Varying a nanobody against a Burkholderiaceae RNA pyrophosphohydrolase

We start with a nanobody that rests all three of its CDR loops, and a little of its framework, against an RNA pyrophosphohydrolase from Burkholderiaceae.

Here is the nanobody, our binder: QLQLVESGGGLVQAGGSMRLSCAASRNLDNFIVGWHRQAPGKQRELVAKIFADITLYADSVKGRFTISRDNTKNTVYLQMNSLKVEDTAVYYCAALRLASLRTYWGQGTQVTVSS

And here is the target: MKERATVLCVRDNRILLVARLRSRWALPGGRIRRGEAPHEAALRELEEETTLTATELTYLFQFSGFNTQHYAFFAEVVHQSIAQPSNEIARCKWFAPVKIGTLSTSVPTREIVELFFQHVAAVELGGLRRMSEQVVDVAP

Folding the sequences together gives this model.
């Protein structure tokens, strides 16, 4: 099964999406390398695709797609830092969450964003809830 | 550190309206912010919460209460309409920082709904 790290980078109530040339919008992320921890991949992919460095990174949940396991992380970045498309990325943009439902997004991105807001809705103020216990598997 | 100060509580007749404010000592970016309430002799319960533009409400207040935020003032509001005696409680503002999963609470503001 392929393993990928995916980053929800939120700033000023907006979520960062990236796109390759003529491609749908997606969350920053990519394949986890052999010998690389999922959190290391998340930081590396964010920097490679957007030039952003996370100031904090928090594991959120796993999401199982067909033959792919996604490790989703929440990242904070320096306030006022500028996301710049880099590597194979042509565009970076910050979107309001309510607008994401109307965007042309990749299927994994739509599902991960929906799972993120389901987990935000389930998080109890006053205590931690283990998000890995509430991951919704789509496959095998 | 984050400090939260609630205001706007008081006495109101059933059917009336009231707006609570939760002023934060700093920007609430990347926080889940919510209102809880505790009536005498009861457990504290969630009323509403907001993250960015996404909101969630307890079933008992849906359609009557609206949570909103003003990021320029670091303030979250709870607009309470069609108030019932059952809404009488101390209302607490709470904020959870997603990056640390730490929760901060205000001191509470009393809302009393008279018949």
């Amino acid at each position: 099964m392929k393993e990928r790290a995916t980053v929800l980078c939120v700033r000023d109530n907006r979520i960062l999406l990236v796109a390759r040339l003529r491609s749908r919008w997606a969350l920053p992320g990519g394949r986890i390398r052999r010998g690389e921890a999922p959190h290391e991949a998340a930081l590396r992919e964010l920097e490679e695709e957007t030039t952003l460095t996370a100031t904090e990174l928090t594991y959120l949940f796993q999401f199982s797609g067909f033959n792919t396991q996604h490790y989703a992380f929440f990242a904070e970045v320096v306030h006022q830092s500028i996301a710049q498309p880099s590597n194979e990325i042509a565009r970076c943009k910050w979107f309001a969450p309510v607008k994401i439902g109307t965007l042309s997004t990749s299927v994994p991105t739509r599902e991960i964003v929906e799972l993120f807001f389901q987990h935000v809705a389930a998080v109890e103020l006053g205590g931690l809830r283990r998000m890995s216990e509430q991951v919704v598997d789509v496959a095998p | 550190q984050l400090q939260l100060v609630e205001s706007g509580g008081g006495l109101v007749q059933a059917g009336g309206s009231m707006r609570l404010s939760c002023a934060a000592s700093r920007n609430l970016d990347n926080f889940i912010v919510g209102w809880h309430r505790q009536a005498p002799g009861k457990q504290r319960e969630l009323v509403a919460k907001i993250f960015a533009d996404i909101t969630l409400y307890a079933d008992s207040v849906k359609g009557r209460f609206t949570i909103s935020r003003d990021n320029t003032k670091n303030t979250v509001y709870l607009q309470m309409n069609s108030l019932k005696v059952e809404d009488t409680a101390v209302y607490y503002c709470a904020a959870l920082r997603l990056a640390s999963l730490r929760t901060y609470w205000g001191q509470g503001t009393q809302v009393t709904v008279s018949s």

Numbering runs sequentially along each chain, with no antibody scheme. Every structure is computed, and every verdict on binding is a prediction from the modelled interface rather than a measurement.

The binder's F51 lies against target V10, F116, F117 and V120, while its L98 meets target F74 and F116. Binder I32, H36, L96 and their neighbours gather around target L125, in a loop just beyond a helix. Among the polar contacts, binder K49 hydrogen-bonds to the target backbone where that helix ends, and binder R97 forms salt bridges with target E56 and E76. This design is our first running best, and each variant is made from the running best and compared with it.

We begin with I54->K in CDR2. Its predicted effect on binding is positive. The isoleucine touches target P97 and F117, and the lysine keeps only F117. Next door, binder D53 gains a hydrogen bond to the backbone of target V98, while binder L56 leaves target A121. Perhaps the lysine's carbon stem covers the ring well enough while letting the loop settle differently. We carry K54 forward.

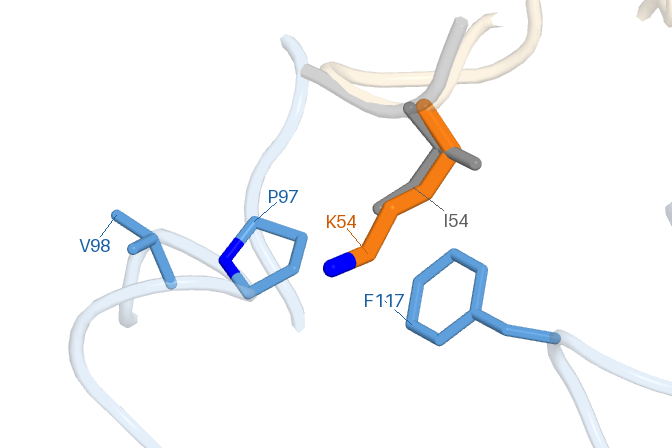
I54->K near target P97, V98 and F117, with the old side chain gray, the new one orange and target residues blue. Throughout, dashed lines are the polar contacts of just the one model drawn; the description keeps to bonds found in a majority of the models.

Next we pair I32->E in CDR1 with Y104->F in CDR3. In summary, predicted binding moves downward. I32 leans on target V120, V123 and L125; glutamate loses V123, and binder L98 loses target F116, although binder D29 gains a hydrogen bond to target H79. Position 104 makes no lasting contact either way. A charge among hydrophobic side chains is the likely trouble, but this pair cannot separate the swaps.

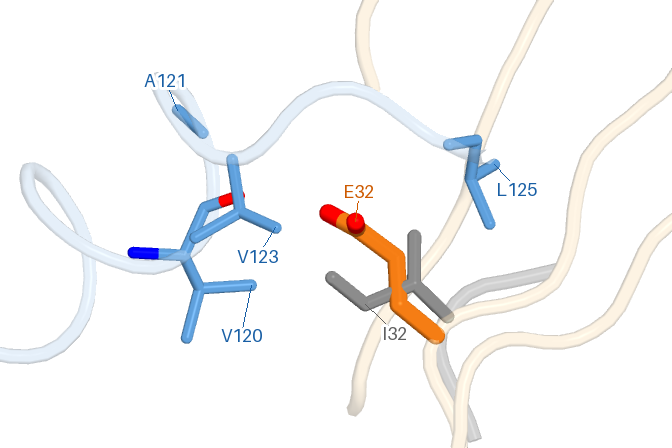
I32->E with target V120, A121, V123 and L125.

Now take N30->R in CDR1 with T103->Q in CDR3. Predicted binding is far worse than that of the running best. Beforehand, N30 sits against target F74 and E76, and T103 just grazes target L125 and G126. The variant cannot be placed reliably, so we have no new contacts to read. Both replacements are longer and either might crowd its site.

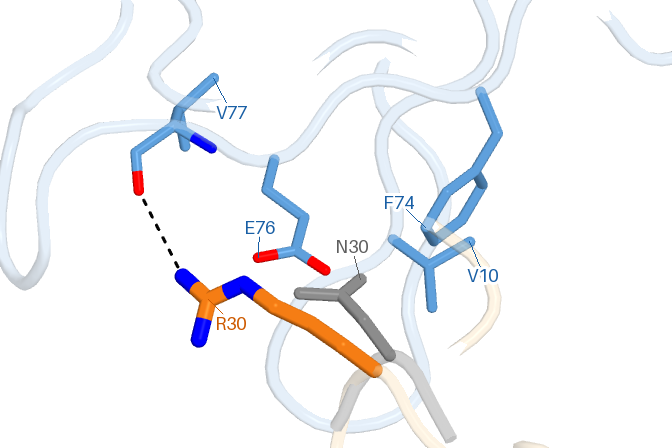
N30->R with target V10, F74, E76 and V77.

We turn to A99->V in CDR3. From what the model says, it likely enhances binding. Alanine touches target E56 and E76, and valine extends that contact to T58 and F74. Its extra methyl groups seem to fill space over the target's strands. The gain comes even though binder K49 loses its hydrogen bond to target V120 and binder R97 its salt bridge to target E56. V99 joins K54 in the running best.

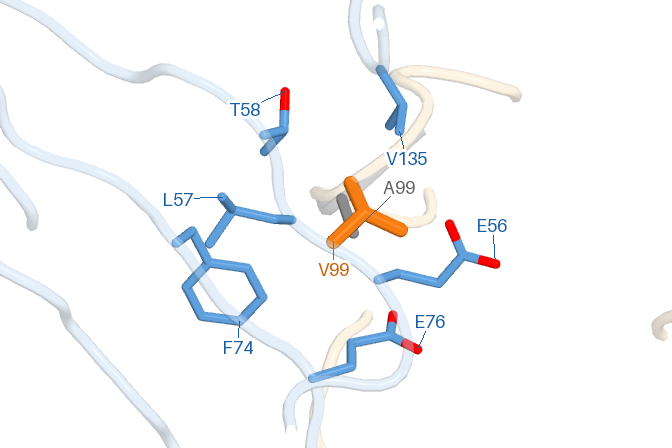
A99->V with target E56, T58, F74 and E76.

Our next variant combines I32->M and R97->K. The predicted effect on binding is strongly negative. Methionine still reaches target V120, V123 and L125, and lysine pairs with target E56 as well as E76, the arginine's partner. However, binder L98 loses target F116, and binder V99 loses target E76. New contacts, including a salt bridge from binder R26 to target E76, apparently cannot offset a less snug CDR3. Neither swap can be blamed alone.

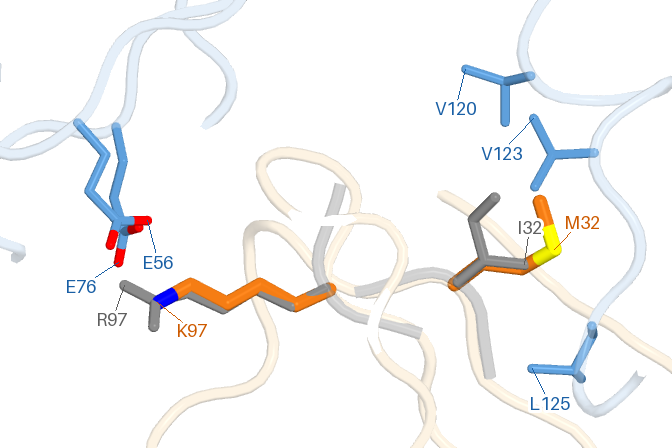
I32->M and R97->K with target E56, E76, V120, V123 and L125.

Consider L98->W in CDR3. The predicted direction for binding is sharply downward. Leucine nestles among target F74, F116 and V120, whereas the tryptophan variant finds no dependable placement. Both side chains are hydrophobic, so I read this as a matter of shape: the broad, rigid ring is probably too much for the space.

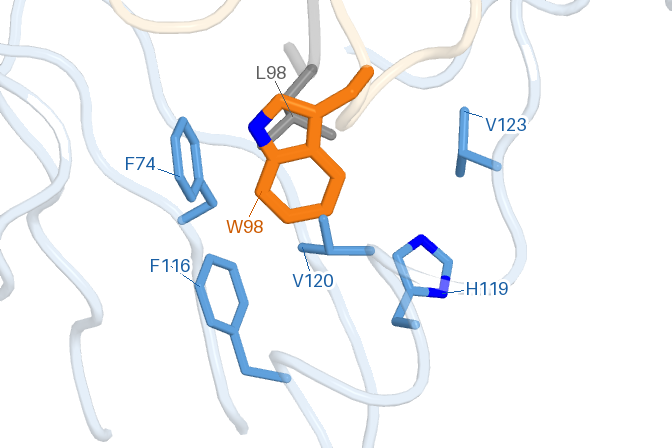
L98->W with target F74, F116, H119, V120 and V123.

Further along CDR3 comes T103->L. Modelled binding is far weaker than that of the running best. Threonine now lies against target G126 and hydrogen-bonds to its backbone. Leucine, with no hydroxyl, gives that up and touches target L125 instead. Exposed backbone seems better served here by a small polar partner than by added hydrophobic bulk.

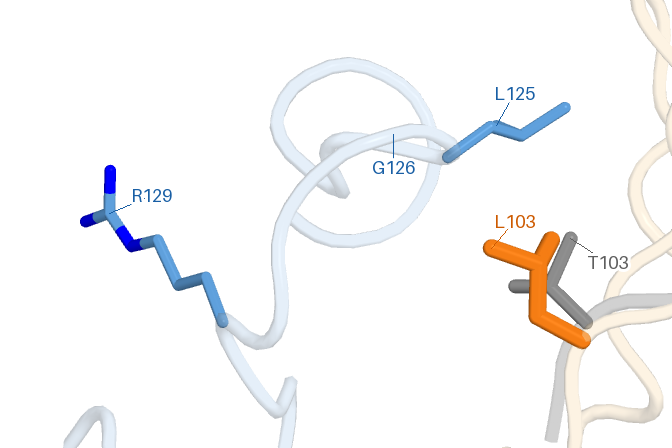
T103->L with target L125, G126 and R129.

Now we combine D29->E in CDR1 with D53->S in CDR2. According to the model, the pair likely has little effect on binding. Glutamate does what aspartate did, touching target R11 and bonding to the backbone of target D12 while staying close to that residue's like charge. Position 53 moves from target P97 to N13, which binder A52 lets go, and binder F51 adds target F74. These trades may simply balance, and the running best stands.

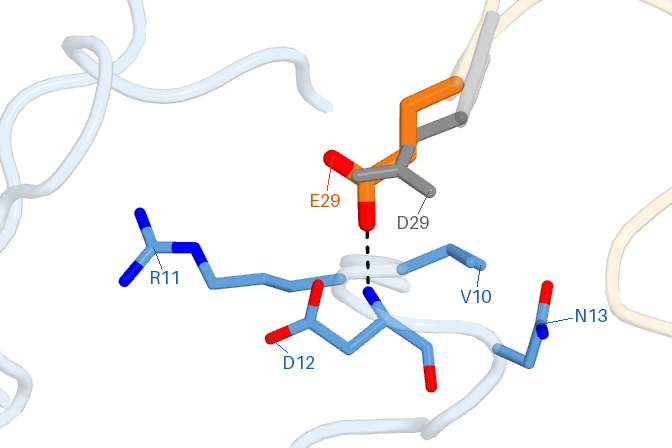
D29->E with target V10, R11, D12 and N13.

Then comes G34->L in CDR1. Its computed effect on binding is negative. Glycine scarcely reaches target L125, and leucine makes full contact, as does binder W105. But binder I32 loses L125, and binder T103 loses its hydrogen bond to target G126. The added bulk seems to win its place by disturbing contacts already there.

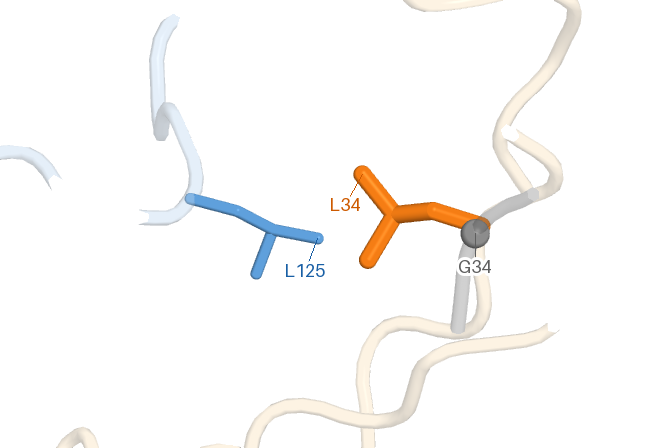
G34->L with target L125.

Here is I32->E on its own. In short, predicted binding falls steeply. Isoleucine's contacts with target V120, V123 and L125 give way to a complex too uncertain to interpret. With the swap isolated, we have better grounds to infer that this hydrophobic patch resists a carboxylate. The earlier pair, which had F104 and lacked V99, suffers less, and the contacts do not tell us why.

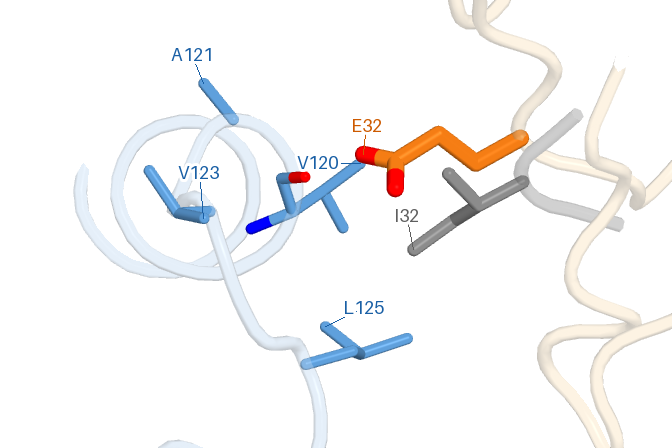
I32->E alongside target V120, A121, V123 and L125.

In CDR2 we try K49->R. Binding is expected to be far worse than that of the running best. Lysine rests on target A121 and hydrogen-bonds to the backbone of A121 and V123. Arginine instead forms a salt bridge with target E124, and the whole binder shifts, its I32 leaving target L125 and its L98 leaving target F116. Keeping the charge is apparently not enough; lysine's compact tip may better suit the backbone at the helix end.

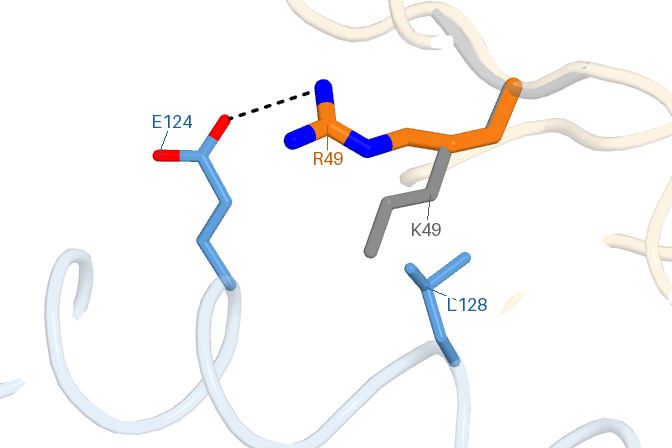
K49->R with target E124 and L128, the old binder laid onto the new pose.

At the same position we have K49->Y. The model suggests it greatly diminishes binding. No trustworthy arrangement emerges to compare with lysine's backbone bonds. Tyrosine is bulky and uncharged, so this fits the idea that the helix end prefers a slender side chain with a small positive tip.

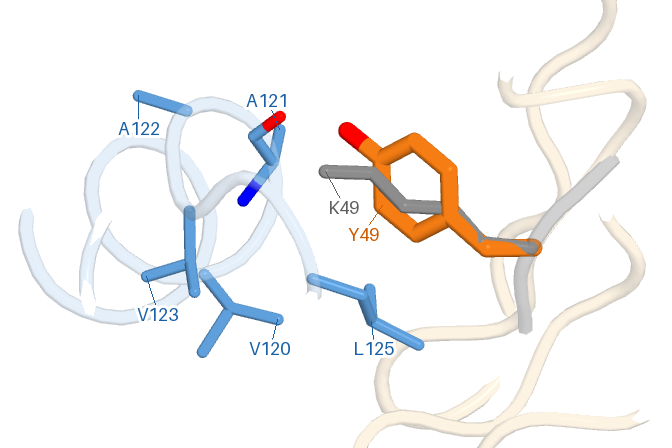
K49->Y with target V120, A121, A122, V123 and L125, the variant laid onto the earlier design's pose.

Staying in CDR2, take A52->N. The effect on predicted binding is heavily negative. Both residues touch target N13, but binder F51 loses target V10, binder K49 no longer rests on target A121, and binder D53 leaves target P97. Binder N30 picks up V10 and binder R97 regains target E56, without rescuing the design. The larger side chain may push CDR2 out of its seat.

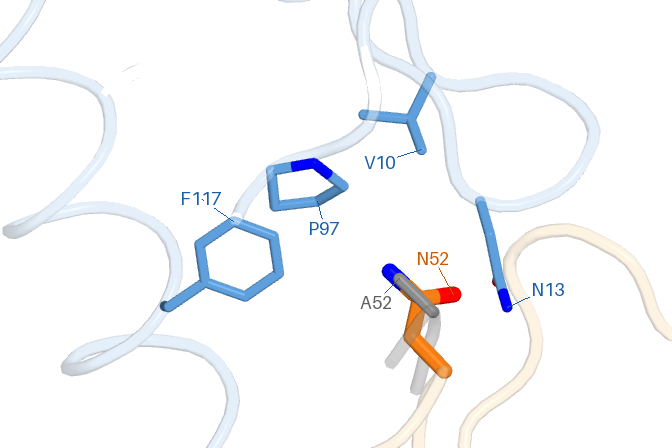
A52->N with target V10, N13, P97 and F117.

One residue back is F51->N. To sum up, modelled binding drops a long way. Phenylalanine spans target V10, F116, F117 and V120, and with asparagine the binder's position becomes uncertain. A short polar amide is presumably a poor substitute for a ring in this hydrophobic cluster.

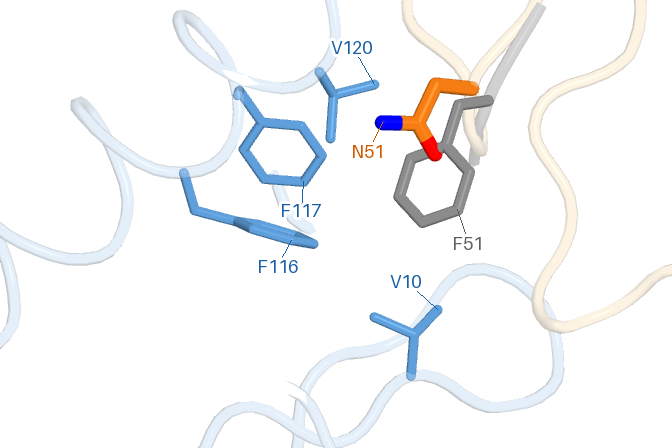
F51->N with target V10, F116, F117 and V120, the variant laid onto the earlier design's pose.

What about F51->L? Predicted binding is again far below that of the running best, and again there is no reliable picture of the new contacts. Leucine preserves the hydrophobic character, so the two swaps together suggest that the cluster also needs the reach and flat face of the ring.

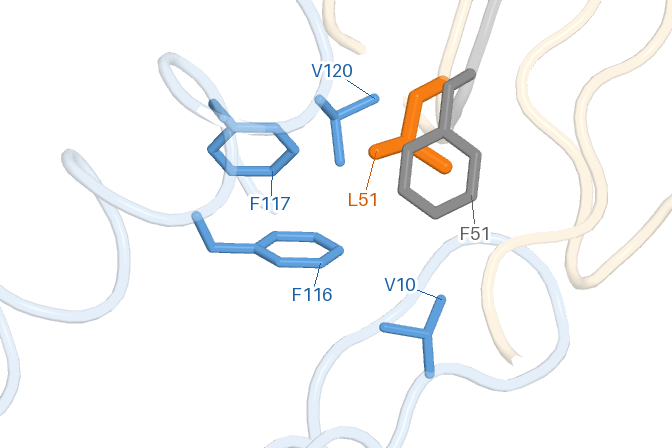
F51->L with target V10, F116, F117 and V120.

Back in CDR1 we try V33->L. Going by the model, it likely diminishes binding. Either residue only brushes target L125, yet binder T103 loses its hydrogen bond to the backbone of target G126. The direct contacts do not explain this; a change in the nanobody's internal packing is one possibility.

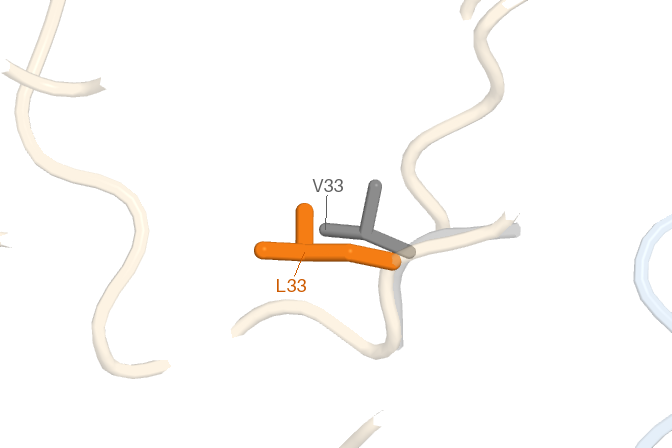
V33->L, with no target residue close enough to be drawn.

Now we pair D53->G in CDR2 with R102->D in CDR3. The predicted effect on binding is positive. Aspartate touches target P97, whereas glycine hydrogen-bonds through its backbone to target N13. Position 102 has no persistent contact before or after. Binder F51 adds target F74, and binder T103 gains target L125 as binder I32 releases it. Glycine may ease the loop's turn, or the charge reversal may act indirectly, but we cannot divide the credit. Both swaps are kept.

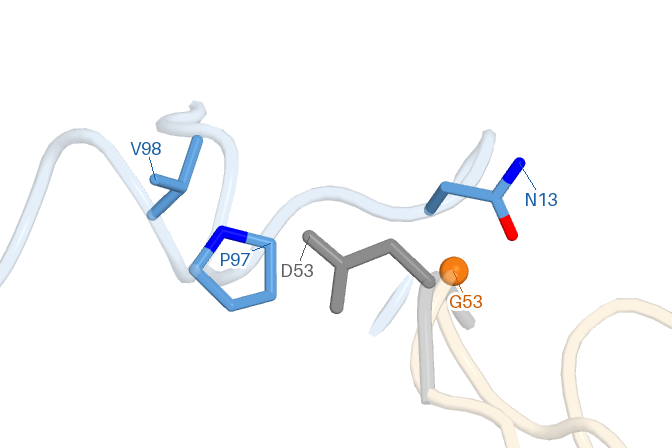
D53->G with target N13, P97 and V98.

That gives us the best design of the series, carrying I54->K, A99->V, D53->G and R102->D. Its predicted binding is far better than that of the start, and its interface is modelled with confidence.

Here is its sequence: QLQLVESGGGLVQAGGSMRLSCAASRNLDNFIVGWHRQAPGKQRELVAKIFAGKTLYADSVKGRFTISRDNTKNTVYLQMNSLKVEDTAVYYCAALRLVSLDTYWGQGTQVTVSS

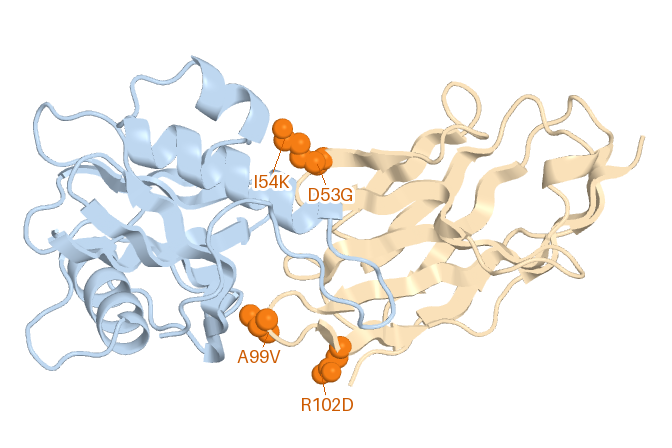
The whole final complex, with the target pale blue, the binder pale orange and the side chains that differ from the start as orange spheres.

So what does this target want from a binder? The predictions favor a closely fitted hydrophobic centre: phenylalanine at binder position 51 against target V10, F116, F117 and V120, leucine at 98 against target F74 and F116, isoleucine at 32 beside target V120 and V123, and valine at 99 over the target's strands.

Around that centre, they favor partners for the target's backbone, with lysine at binder position 49 for the helix end and threonine at 103 for target G126. They prefer lysine to isoleucine at binder position 54, and support glycine at 53 with aspartate at 102 as a pair. Binder R97 keeps its salt bridge to target E76, though it is never tested alone.

The predictions argue against charged or polar groups in the hydrophobic centre, and against added bulk at binder positions 33, 34, 49, 52, 98 and 103. Even a conservative swap or a fresh salt bridge can come with weaker predicted binding when the neighbouring contacts loosen.